Mutating a nanobody against a YolD-like protein

The target is a YolD-like protein from Dialister: MSDKKRAVQFLPFNGLRGYDEMIRKKRKIKEPKKEISERRGAFLDLMIRSMSRGDLIRCIFYKEDHYEEESGIASKVDEIKKEIVVNDKTIPFSDIWELHDWGRAK

The starting nanobody, numbered sequentially along its chain, is: QVQLQESGGGLVQAGGSLRLSCTTSGFFFRGDLSSWFRQAPGEEREFVGRIYTSNDDTRYADSVKGRFTISRDNAKNTFYLQMNSLKTEDTAVYYCAAASASGNSGYWGQGTQVTVSS

Predicted structure:
């Protein structure tokens, strides 16, 4: 069991709901697209504009009628088309709910 | 409430150097991401560089690689953009920005003018 420093793990907001996360993976819970607050929008905008191809990221995004999670290397960040590509998935900026960026993967 | 303020802008000759400072205020700001952007008249705001404090990962736009360096002084709640070998095309308003994933928040400064004359 990990007793490592809390800051190193970077799961303080999401990792506490491991049971809920397991349920979502199993059933693909359908829900309407959430509204992005001004505060969240400003954060997402800054993160997107500062990230680059090759960064290790985790993204939660809306797809049709549910949210999905994708983690991996951002292979493209296109500010003209307003989309990112991670693990061969093209994700429009407008569909992103949550974004973490750890910088260049080693 | 977090505020960012740029300083150190001004007029400089091509080939010269200038150091910009971005001072942050606000108790909860820990600064996971510290970034610099710039905007020339009639152009879109352009990424210049950033640093993640958790792993010291830095990234610079190709146009400034090798000439610009970002650094931090946590004791002063300040991060810097050292600009060397300046070119006329570096003329722009420079903005600092910072974000905290734990606070789910991002902030921009008001901008400082840098003018590089030939």

All structures and binding effects here are computed predictions that have not been tested by experiment.

Compared with the starting design, which serves as the reference, Ser35→Glu is computed to be negative for binding. Ser35, in the binder's CDR1, hydrogen-bonds to target Ser50. Glutamate is longer and charged, so it may not fit where a small hydroxyl does, although the mutant cannot be placed reliably enough to show this. Serine stays.

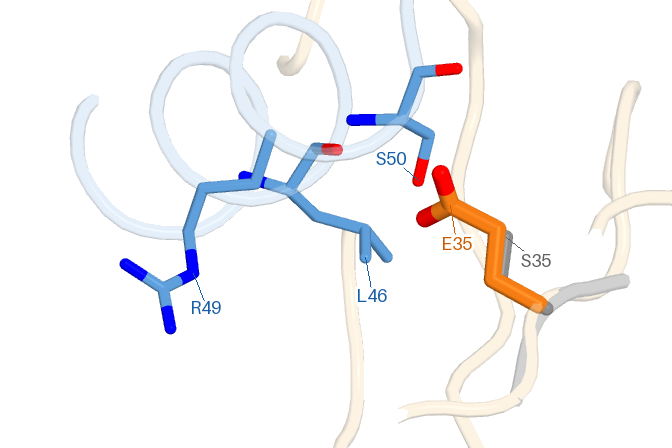
Ser35→Glu is overlaid on the reference pose, with the old side chain gray, the new one orange, and target Leu46, Arg49 and Ser50 blue. The close-ups each come from a single predicted structure, whose polar contacts are dashed; the discussion ignores those that don't recur across predictions.

The change Tyr52→Asp is predicted to loosen the binder's hold on the target. This CDR2 tyrosine hydrogen-bonds to target Asp101 and rests against both that residue and Gly103. The mutant's pose is uncertain, but aspartate would remove the ring's packing surface and bring a negative charge toward target Asp101, either of which could explain the loss. The mutation is dropped.

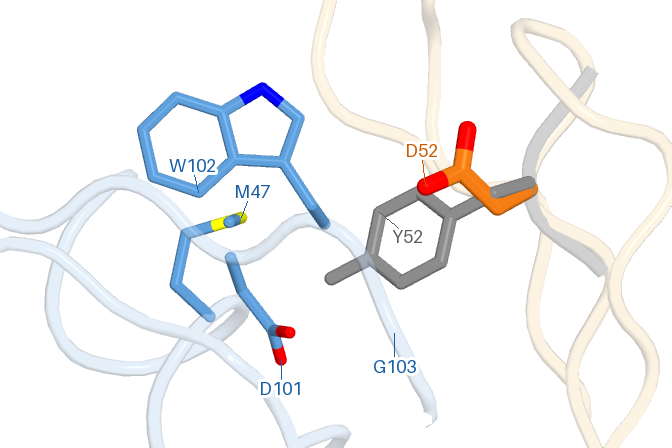
Tyr52→Asp is overlaid on the reference pose beside target Met47, Asp101, Trp102 and Gly103.

Arg59→Met likely makes the nanobody a looser binder than the reference. Arg59, in CDR2, hydrogen-bonds to the backbone of target Ser50 and to target Ser52, which it also lies against. No dependable pose emerges for the mutant. Methionine keeps a long, flexible chain but cannot donate side-chain hydrogen bonds, which suggests that arginine's polar tip matters. Arginine is kept.

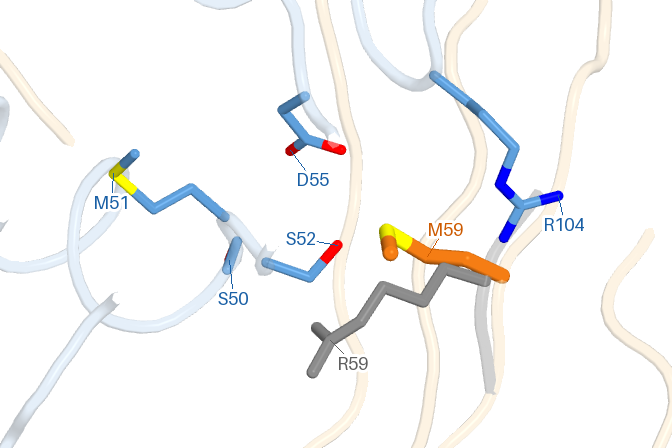
Arg59→Met is superimposed on the reference pose near target Ser50, Met51 and Ser52.

Swap in Arg50→Tyr and the nanobody is expected to end up a weaker binder. In the reference, this CDR2 arginine forms a salt bridge with target Asp55. A neutral tyrosine cannot supply that charge pairing, a plausible cause of the loss, though its own contacts cannot be assigned with confidence. The reference is unchanged.

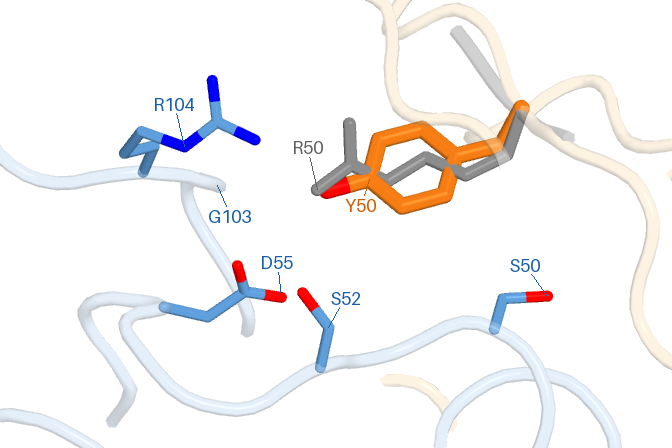
Arg50→Tyr is superimposed on the reference pose near target Ser50, Ser52 and Asp55.

Under Gly106→Ala, predicted affinity for the target goes up sharply. The CDR3 glycine only grazes target Ala42 and Phe43, whereas alanine packs against Phe43 and Leu46 on the target's helix. The added methyl group probably fills a small hydrophobic gap, and alanine may also make the loop less flexible. Elsewhere, binder Asn55 gains a backbone hydrogen bond to target Lys106, binder Ser105 gains a hydrogen bond to target Arg39, and binder Arg45 no longer sits close to the like charge of target Arg49. This mutant becomes the reference.

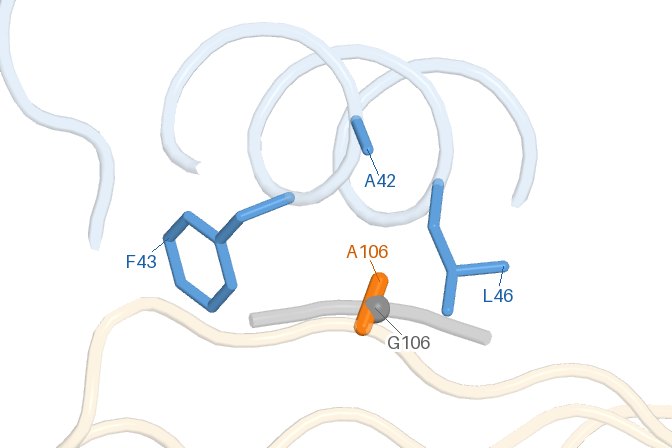
Gly106→Ala is shown with target Ala42, Phe43 and Leu46.

The modeled verdict on Ala99→Tyr is much worse binding. Ala99, in CDR3, sits against target Phe43, and with tyrosine there the binder finds no convincing placement. If a methyl group already reaches the helix, there is probably too little room for an aromatic ring. Alanine is retained.

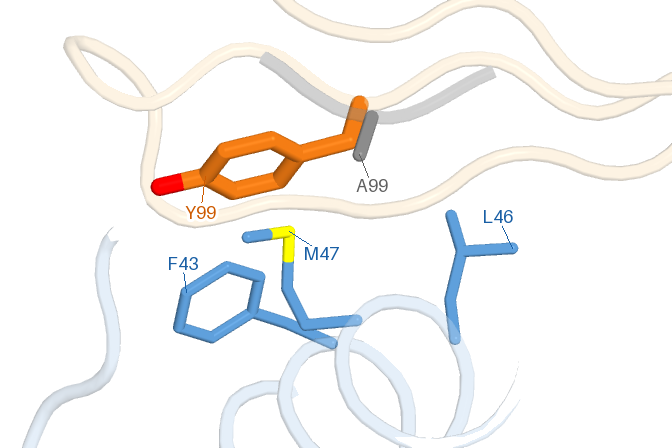
Ala99→Tyr is shown with target Phe43, Leu46 and Met47.

Against the reference, Ala101→Tyr is computed to be positive for binding. The CDR3 alanine makes only glancing contact with target Phe43. Tyrosine reaches across target Phe43, Met47 and His100 and hydrogen-bonds to the backbone of target Asp101. These gains appear to outweigh the loss of binder Leu33's contact with target Leu46 and of the hydrogen bonds recently acquired by binder Asn55 and Ser105. Tyr101 joins Ala106 in the new reference.

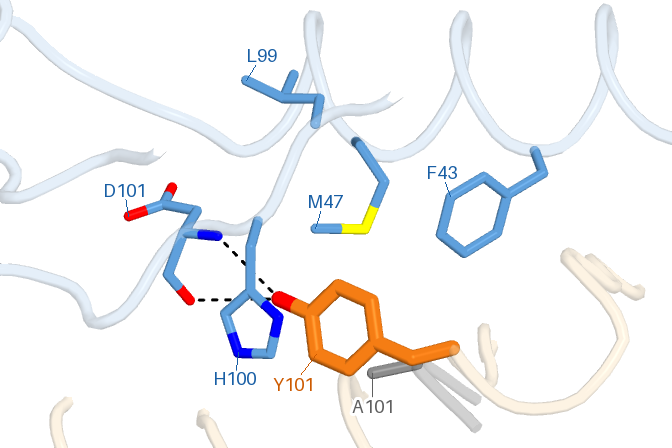
Ala101→Tyr is shown with target Phe43, Met47, His100 and Asp101.

The change Tyr101→His leaves the binder's predicted hold neither tighter nor looser. Histidine meets the same target residues, Phe43, Met47 and His100, and preserves the hydrogen bond to the backbone of target Asp101. A smaller ring with a hydrogen-bond donor seems able to do the same job. With no clear gain, the reference keeps tyrosine.

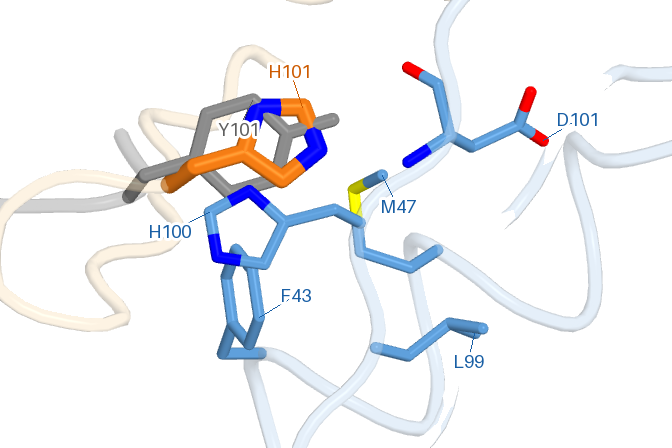
Tyr101→His is shown with target Phe43, Met47, His100 and Asp101.

Ala106→Tyr likely makes the nanobody a far looser binder than the reference. Alanine contacts target Phe43 and Leu46, while tyrosine lies against Arg39, Ala42 and Phe43 and gives up Leu46. The ring is presumably too large for the space that the methyl group occupies, and touching other parts of the helix does not compensate. Alanine stays.

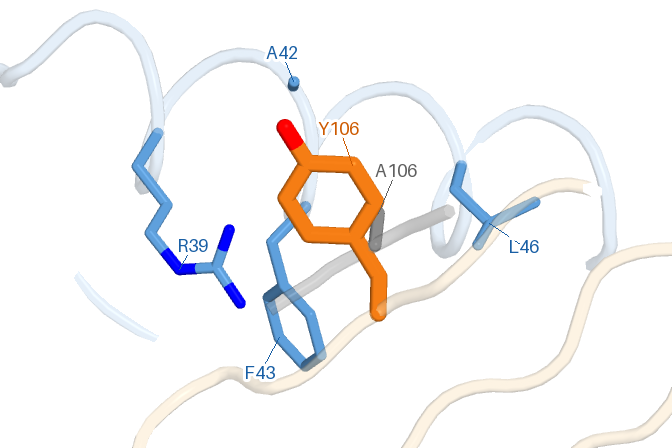
Ala106→Tyr is shown with target Arg39, Ala42, Phe43 and Leu46.

Swap in Ala106→Lys and the nanobody is predicted to end up a much weaker binder. Alanine's fit against target Phe43 and Leu46 gives way to a complex too uncertain to interpret. Lysine would bring both length and charge to a hydrophobic spot, and together with the tyrosine result this points to a tight size limit. The mutation is discarded.

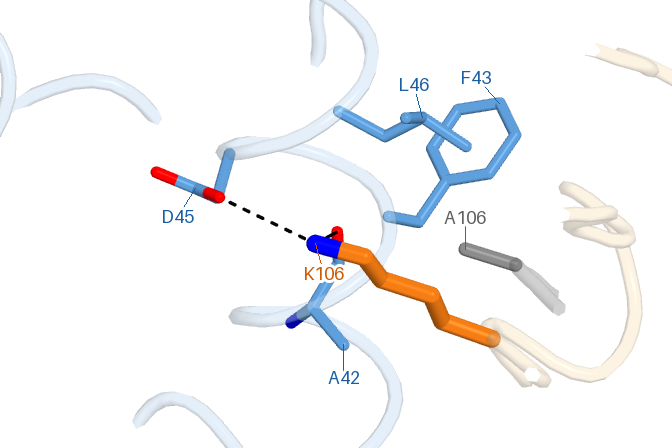
Ala106→Lys is shown with target Ala42, Phe43, Asp45 and Leu46.

Under Ala99→Trp, computed affinity goes down steeply. In the current reference, binder Ala99 nestles against target Phe43 and Leu46, and the tryptophan mutant has no reliable pose. As with tyrosine at this position, crowding is the likely problem: a hydrophobic ring helps only if there is room for it. Ala99 remains.

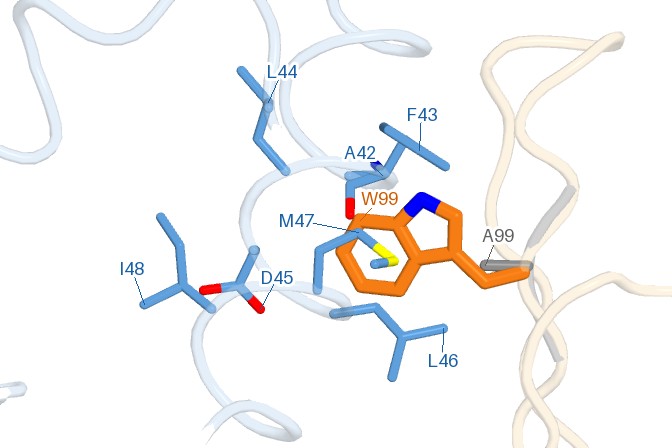
Ala99→Trp is overlaid on the reference pose near target Phe43, Leu46 and Met47.

The predicted verdict on Tyr101→Trp is worse binding. Tryptophan still covers target Phe43, Met47 and His100 and extends to Asp101 and Trp102, while binder Ser105 regains its hydrogen bond to target Arg39. However, the hydrogen bond to the backbone of target Asp101 disappears. Both tyrosine and histidine make that bond, so it may be worth more than the extra surface. Tyrosine is kept.

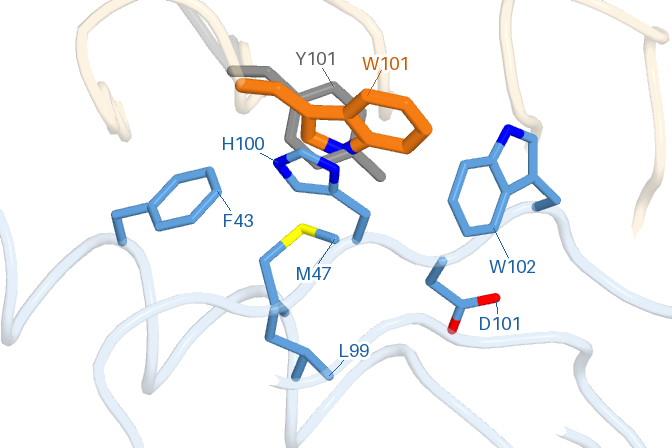
Tyr101→Trp is shown with target Phe43, Met47, His100, Asp101 and Trp102.

Relative to the reference, Ser100→Gly is computed to be flat for binding. Serine and glycine alike only brush target Phe43, so this CDR3 side chain seems to contribute little to the interface. The reference keeps serine.

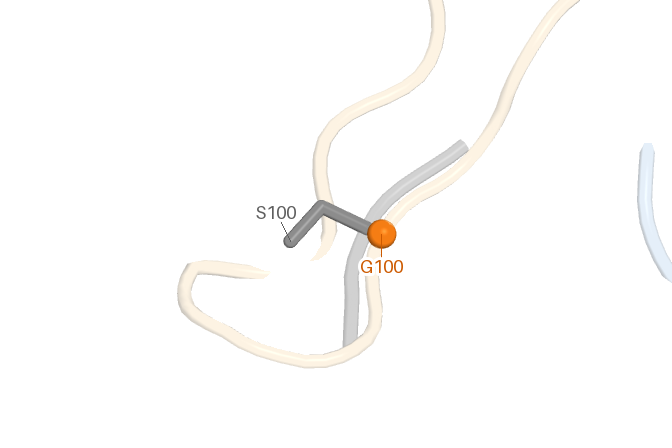
Ser100→Gly is shown with no target residue close enough to draw.

The change Arg50→Thr is expected to loosen the binder's hold. Arginine leans on target Ser50 and pairs with target Asp55, whereas the short threonine scarcely reaches Ser50 and forms no salt bridge. Binder Tyr52 switches its hydrogen bond from target Asp101 to Asp55, binder Asp57 loses its packing against target Gly103, and binder Asn104 comes to rest on target Glu98. Since large and small neutral replacements both fare worse, the positive charge probably matters. Arg50 stays.

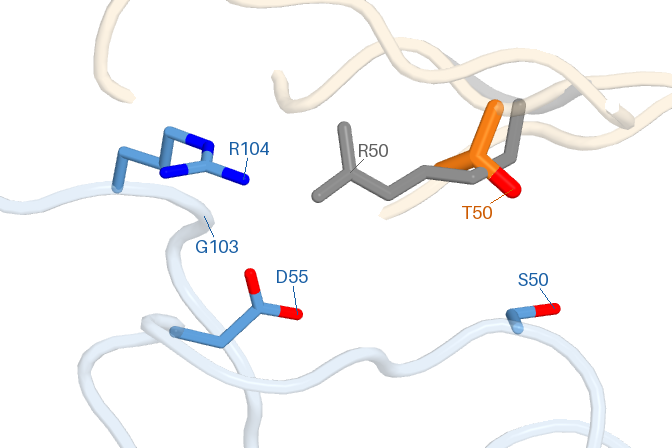
Arg50→Thr is shown with target Ser50, Asp55, Gly103 and Arg104.

Asp57→Ser likely makes the binder neither tighter nor looser than the reference. The CDR2 aspartate touches target Gly103 and hydrogen-bonds to the backbone of target Arg104. Serine loses the packing but keeps the bond, and binder Leu33 regains contact with target Leu46. A small polar group appears sufficient here, but the mutation is not carried forward.

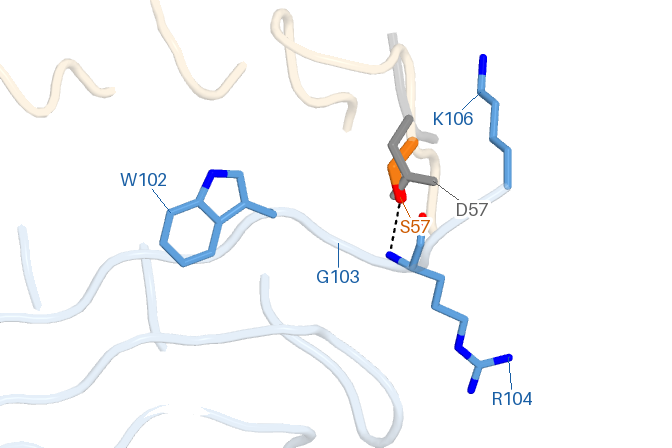
Asp57→Ser is shown with target Trp102, Gly103, Arg104 and Lys106.

Swap in Tyr52→Ile and the nanobody is predicted to end up a stronger binder. In the current reference, tyrosine contacts target Met47, Asp101, Trp102 and Gly103 and hydrogen-bonds to Asp101. Isoleucine packs only against Asp101 and Trp102, so its own contacts do not explain the gain. The benefit may arise in CDR3, where binder Asn104 now hydrogen-bonds to target Arg40 and Glu98 and packs against Arg40, although binder Ala106 loses contact with target Phe43. Taken with the aspartate result, this suggests that position 52 needs nonpolar bulk more than a hydrogen bond. The mutant becomes the reference.

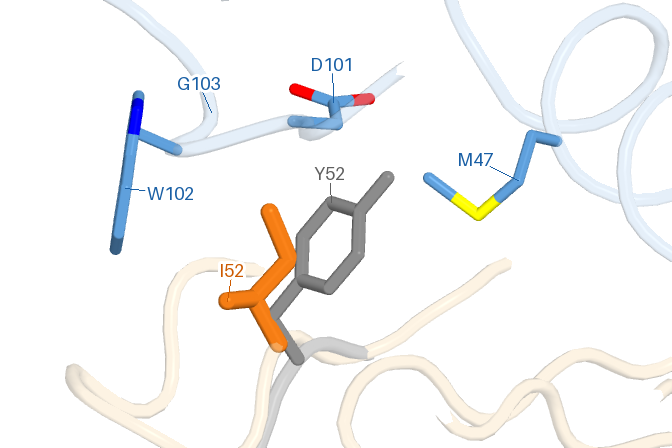
Tyr52→Ile is shown with target Met47, Asp101, Trp102 and Gly103.

Computed against this updated reference, Ser100→Gly is again flat for binding. Either residue merely skims target Phe43. Binder Ala106 recovers its contact with that phenylalanine, but to no evident benefit, and serine is retained.

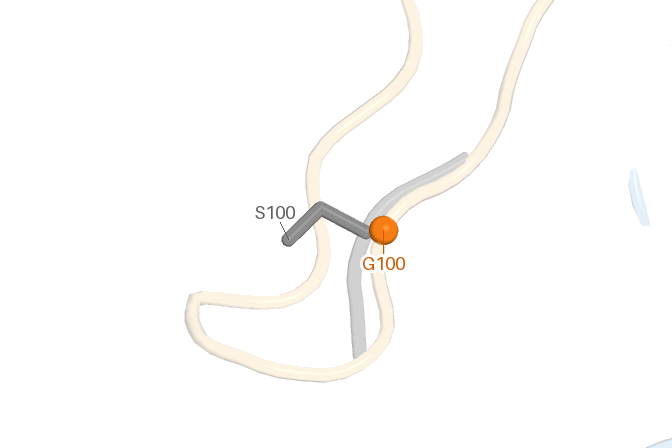
Ser100→Gly is shown without target residues, as none lies near enough to draw.

The best design overall is Tyr52→Ile + Ala101→Tyr + Gly106→Ala, which has a confidently modeled interface and is predicted to bind far better than the start. Its sequence is: QVQLQESGGGLVQAGGSLRLSCTTSGFFFRGDLSSWFRQAPGEEREFVGRIITSNDDTRYADSVKGRFTISRDNAKNTFYLQMNSLKTEDTAVYYCAAASYSGNSAYWGQGTQVTVSS

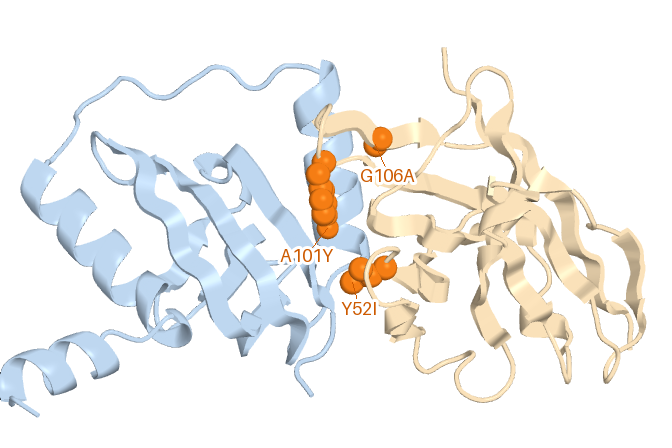
The whole final complex shows the target in pale blue and the binder in pale orange, with binder Ile52, Tyr101 and Ala106 as orange spheres.

The predictions favor a binder that fits closely against the target's helical face around Phe43, Leu46 and Met47. Alanine is preferred at binder positions 99 and 106: the bulky replacements tried at either are heavily penalized, and glycine at 106 seems too small. Position 101 has room for a ring and does best with one that also hydrogen-bonds to the backbone of target Asp101, as tyrosine and histidine do and tryptophan does not. Binder Leu33, Phe37, Phe47, Ala97 and Trp108 also line the helix, and Asn104 bonds to target Arg40 and Glu98, though no mutant tests these positions.

In CDR1 and CDR2, the predictions favor a small hydroxyl at binder position 35 for target Ser50, arginine at 50 for target Asp55, arginine at 59 for target Ser50 and Ser52, and a nonpolar isoleucine at 52 against target Asp101 and Trp102. Binder positions 57 and 100 tolerate the small substitutions tried. The changes to avoid, by these predictions, are acidic residues at 35 or 52, neutral replacements for either arginine, and large side chains at 99 or 106.